The target is long polar fimbria protein A from Moellerella wisconsensis, possibly a single domain of it. The site is a surface of strands and loops, approached by a 67-residue, two-helix minibinder.

Target sequence: MKKTVIAATIITTTLFCANVFAKDGTIRFVGDIVDSPCVVNPESQDQLVRLGQVKRASLLKDTVSTPVPFQIILEECDITADAGLSVEVGFTGEGAEEAPELITLSGPGSAKKVGIQLLDETGSAIALNTETFTKENLVANQNILNFAAQYKKIGENVEIGHANGTADFNLTYK

Starting binder sequence: SSEEDKRLLMMLARMAMSLENEMFTLRLMLIEAKGDEERAEYLRERLRELERIHEAVKRMIEEVRAR

Co-folded model of the target and the binder:
Amino acid sequence: MKKTVIAATIITTTLFCANVFAKDGTIRFVGDIVDSPCVVNPESQDQLVRLGQVKRASLLKDTVSTPVPFQIILEECDITADAGLSVEVGFTGEGAEEAPELITLSGPGSAKKVGIQLLDETGSAIALNTETFTKENLVANQNILNFAAQYKKIGENVEIGHANGTADFNLTYK
Amino acid sequence: SSEEDKRLLMMLARMAMSLENEMFTLRLMLIEAKGDEERAEYLRERLRELERIHEAVKRMIEEVRAR
């Protein structure tokens, strides 16, 4: 009898305390403070490039899918102290097993023997992790760096599936 | 003068950037012209012309910097 009464009191007190710290929502603020000659446009810092749906047969026939353009937009560029400023763009990430120059497809159910190839503004391939593209003669304020991405088959045994990948980019000003 | 050279470099840099953007656009249009050889040849000829102009602009930039 006495032990049951004490247990009931403890339970009631515990339940009352559990509701004190509720909140209705969270706002997160993200950003960077930098001293670079340009700043990266926020939409370029974390962008989604939709490569679309690509038929296996088309990829087997053409080796690559139709390239999809994407941009890295530089803003607030200050070139007054150093005419002829250049920026070197490198892409890093996880390479495909048999073609490490291509971005690997990630996650369960991914297509096999396919990677994502990055192209510079001239349509030339940029090998992941090892190659860079240099944009010369930046102009004041805004500079648009044009790239493209495409799927590329790695072999004849292409398997269908999800085809998602990620890469980071790094900028070196010269 | 050094001030005139700086203005010239800024003008040449804007020209180079404009040409690079136009050439990128033409390369995408050339991909879309697959199967239309008349249009593709027109676009290739236009692209070659811009490439020649772009090379000349890049040489002018290097020449002015060397002064």

All structures and binding effects described here are computed, and none is measured. Each mutant is compared with the current lead, initially the starting design.

Once N21S and R65Q are made, the predicted interaction is severely undermined. In the lead, binder N21 on helix 1 hydrogen-bonds to target N146, and binder R65 on helix 2 to target N137. Both replacements are shorter and may fall short of these partners, but the mutant cannot be placed reliably, and neither substitution can be blamed alone.

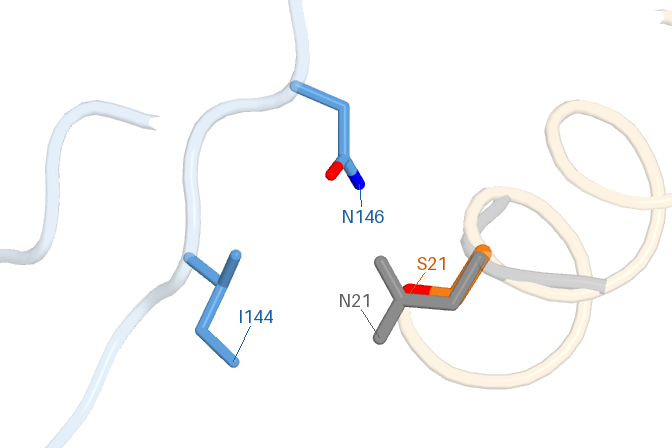
N21S near target I144 and N146, overlaid on the starting pose, with the old side chain gray, the new one orange and target residues blue. In every panel, a dashed line is a polar contact in that particular model; a bond that most other predictions lack is treated as absent in the text.

The model indicates that K34E leaves the interface essentially intact. Binder K34, in the loop between the helices, forms a salt bridge with target D62, whereas glutamate finds no lasting partner. The bridge apparently contributes little, and the lead is unchanged.

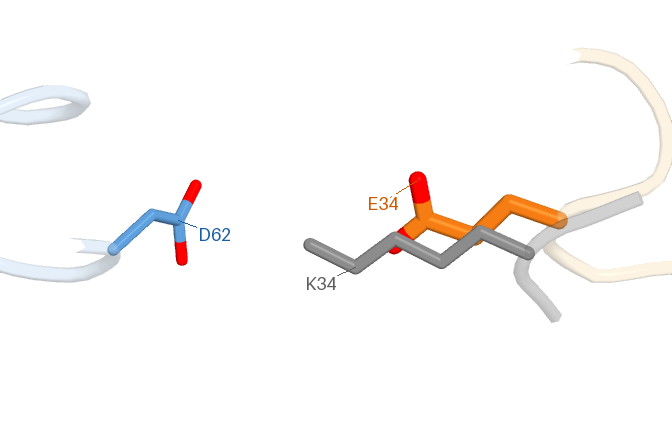
K34E beside target D62.

I61Q is predicted to reduce affinity. Binder I61, on helix 2, rests against target N137, and glutamine replaces this packing with a hydrogen bond to the same residue. The bond may not repay the cost of stripping water from a polar side chain.

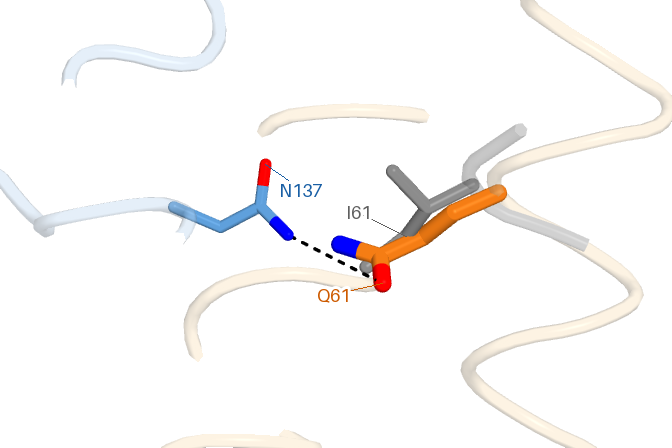
I61Q beside target N137.

For I61F, the computed verdict is detrimental. Phenylalanine touches target G84 as well as N137, but binder R65 loses its hydrogen bond to N137. With the glutamine result, this suggests that the position suits a nonpolar side chain of moderate size, and I61 stays.

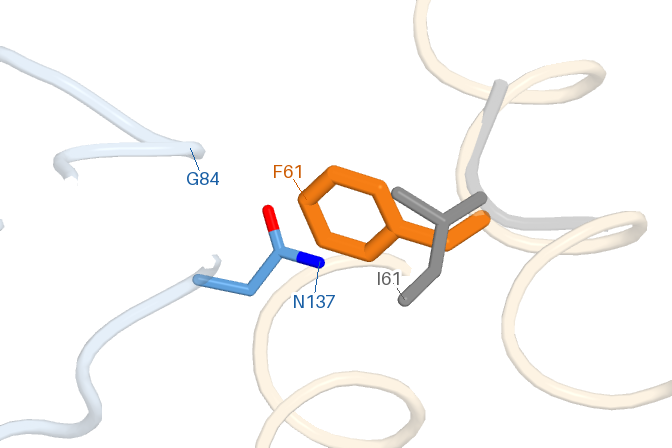
I61F with target G84 and N137.

With R7M and T25V, the predicted interaction remains much as in the lead. Neither helix 1 position contacts the target consistently, before or after, and the pair is not adopted.

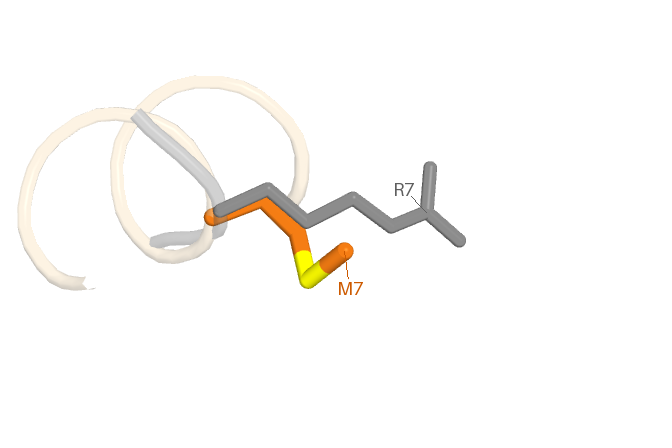
R7M, with no target residue close enough to be drawn.

In the model, E20S with N21L greatly weakens the interface. Binder E20 forms a salt bridge with target K135, although it also lies near the like-charged E121. Serine cannot form that bridge, and leucine cannot reproduce the side-chain hydrogen bond from binder N21 to target N146. Either loss could matter, but no dependable pose emerges to distinguish them.

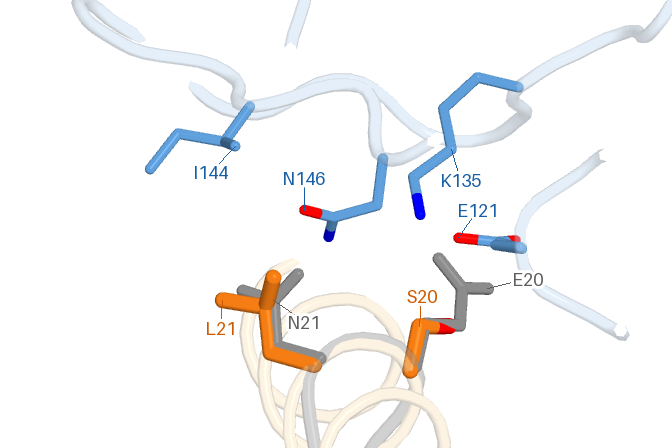
E20S and N21L overlaid on the lead's pose, with target E121, K135, I144 and N146.

M17H is predicted to enhance affinity. Methionine at this helix 1 position lies against target K135. Histidine keeps that contact, adds packing against L138 and hydrogen-bonds to the backbone of E136 and N137. Its compact ring can both donate and accept hydrogen bonds, which probably suits the backbone exposed where this target strand becomes a loop. The mutant becomes the current lead.

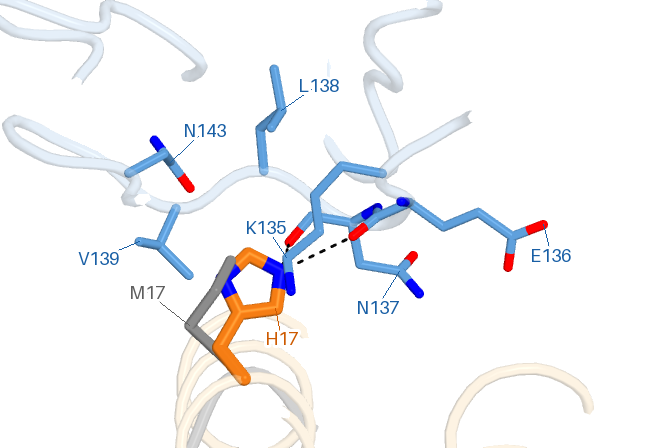
M17H with target K135, E136, N137 and L138.

Assessed together, E20K and R27N are strongly detrimental to predicted binding. Lysine would put a positive charge beside target K135, in place of a salt bridge. Asparagine lacks the reach of binder R27, which hydrogen-bonds to the backbone of target E121 and leans on T122. Both explanations are tentative, since the substitutions come together and the mutant's placement is uncertain.

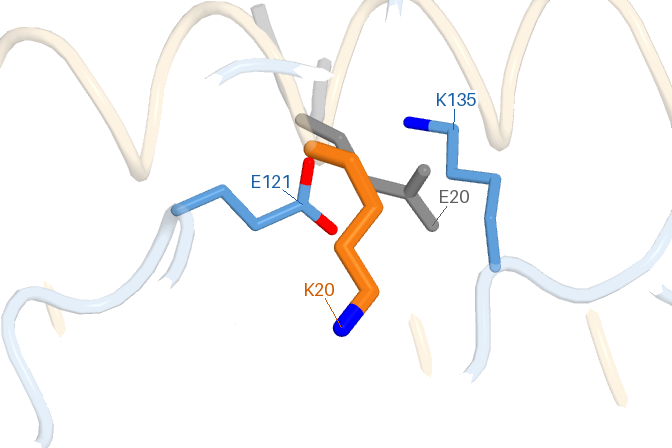
E20K with target E121 and K135.

Once H17W is made, the modelled interaction is much weaker. Tryptophan still touches target K135 but otherwise lies against N143 and I144, giving up the L138 contact and the backbone hydrogen bonds. The larger ring seems unable to fit where histidine does, so H17 is retained.

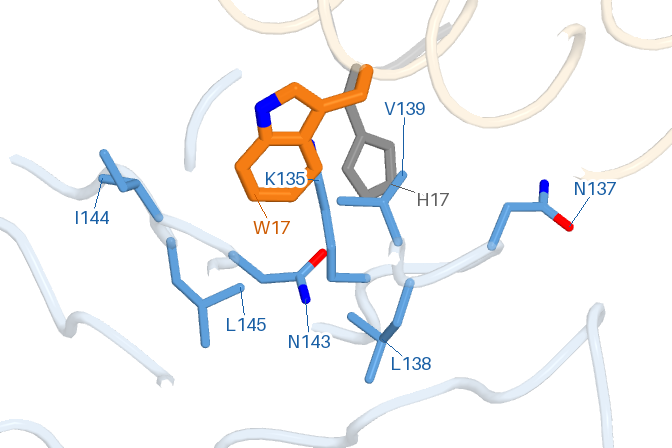
H17W with target K135, L138, N143 and I144.

The model has A13I with R27I weakening the interface sharply. Binder I13, on helix 1, adds target A81 to the N137 contact made by alanine, while I27 keeps T122 but cannot hydrogen-bond to the E121 backbone. Elsewhere, binder L9, L28 and E32 gain contacts with target D82, P67 and T66, respectively. However, binder H17 leaves target L138, binder I61 leaves N137, and a salt bridge between the lead's K58 and target E136 disappears. Such scattered changes suggest that the binder has shifted, through either substitution or both.

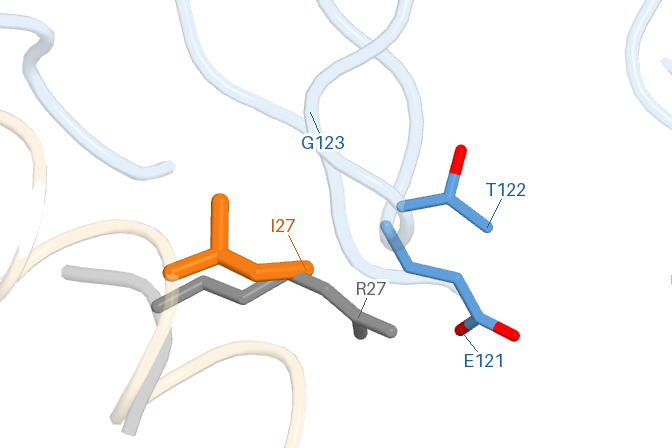
R27I with target E121, T122 and G123.

The R14K, F24M mutant shows a large reduction in predicted affinity. Binder K14 still meets target V139 but lacks arginine's hydrogen bond to the A140 backbone. Binder F24, midway along helix 1, sits among target P69, E121, N146 and F147, and methionine keeps these contacts except for P69. A flat, rigid ring may fill this space better, although the two effects are not separated.

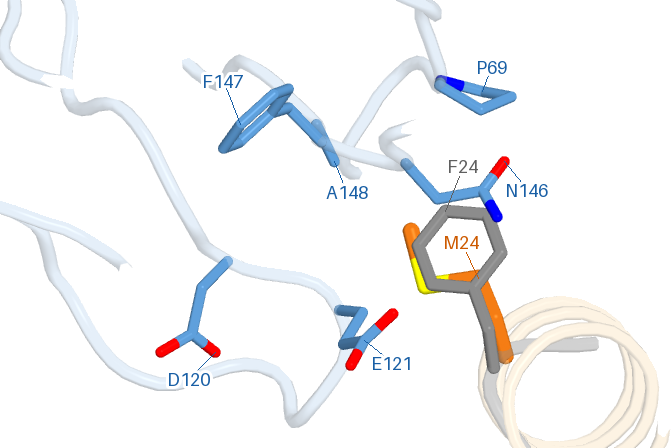
F24M with target P69, E121, N146 and F147.

For L28M with I31A, the computed verdict is beneficial. Near the end of helix 1, binder L28 touches only target P69, whereas methionine extends across P67, P69 and A148. Binder A31 keeps isoleucine's contact with P67, and binder R27 gains a hydrogen bond to the T122 backbone. The smaller alanine may give the flexible methionine room to settle on this nonpolar patch, but the gain belongs to the pair. Both substitutions join H17 in the current lead.

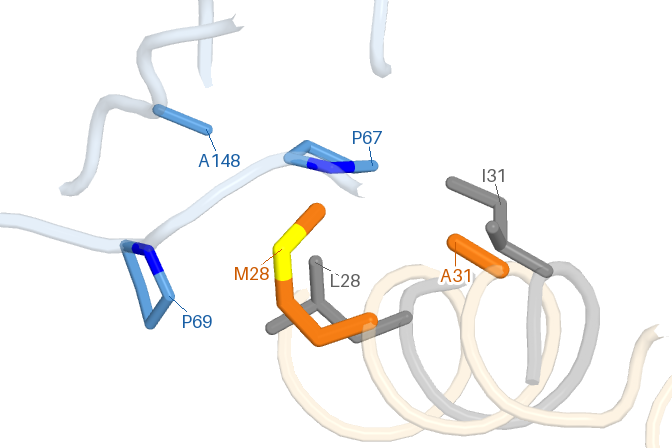
L28M and I31A with target P67, P69 and A148.

After A40S, the predicted interaction is about the same. Neither side chain at this helix 2 position engages the target persistently, and alanine is kept.

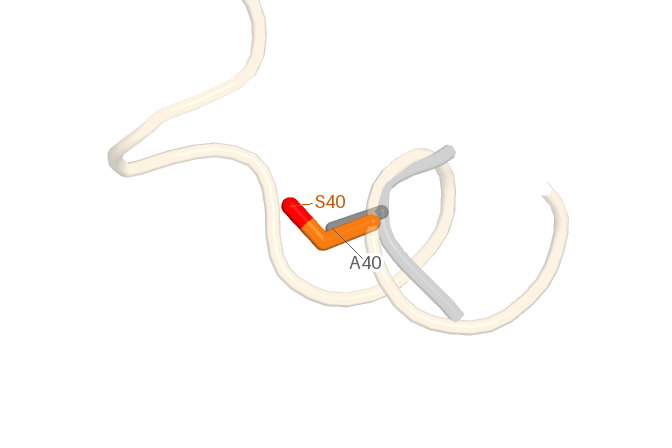
A40S, with no target residue within drawing range.

According to the model, K34S leaves the interface about as strong as before. As with glutamate, the salt bridge to target D62 is lost and nothing replaces it. Such bridges often add little when water competes for both charges, which may apply here. The lead keeps K34.

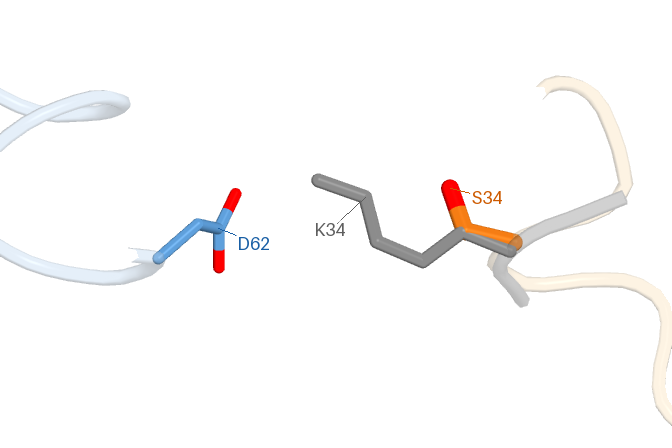
K34S beside target D62.

M28Q is expected to lower affinity. Glutamine still touches target P69 and hydrogen-bonds to the P67 backbone, but loses methionine's packing against P67 and A148. Since the two side chains are similar in length, the patch appears to favor nonpolar coverage over an added hydrogen bond.

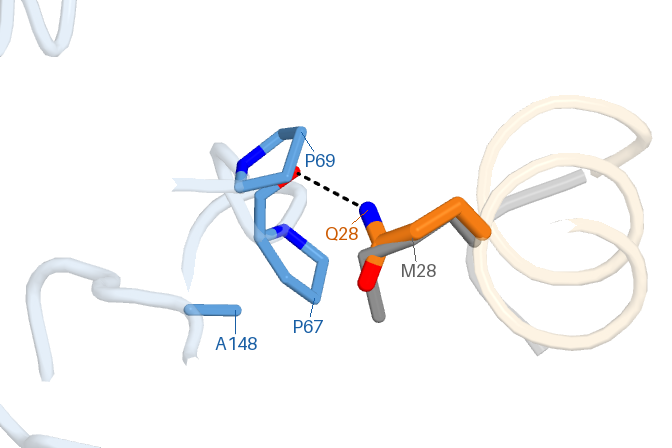
M28Q with target P67, P69 and A148.

The best design overall carries M17H, L28M and I31A. It is predicted to bind far better than the starting design, and its interface is modelled with confidence.

Final binder sequence: SSEEDKRLLMMLARMAHSLENEMFTLRMMLAEAKGDEERAEYLRERLRELERIHEAVKRMIEEVRAR

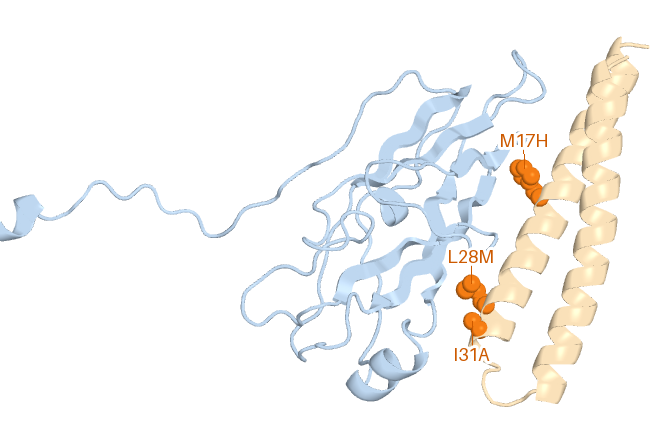
The whole final complex, with the target pale blue, the binder pale orange and side chains that differ from the start as orange spheres.

The predictions favor an interface carried mainly by helix 1. Binder position 17 is best served by a compact, hydrogen-bonding ring against the backbone of target E136 and N137. Position 28 favors a long, flexible, nonpolar side chain over target P67, P69 and A148, here accompanied by alanine at 31. On helix 2, position 61 prefers isoleucine against target N137.

Evidence from paired substitutions is less direct, but supports keeping binder E20 opposite target K135, N21 bonded to N146, and the aromatic F24 between P69 and F147. It likewise supports a small residue at binder position 13 and long, hydrogen-bonding arginines at 14, 27 and 65. Binder positions 7, 25, 34 and 40 tolerate the changes tried. The predictions argue against bulky aromatics at binder positions 17 and 61, and against trading nonpolar packing for a glutamine hydrogen bond at 28 or 61.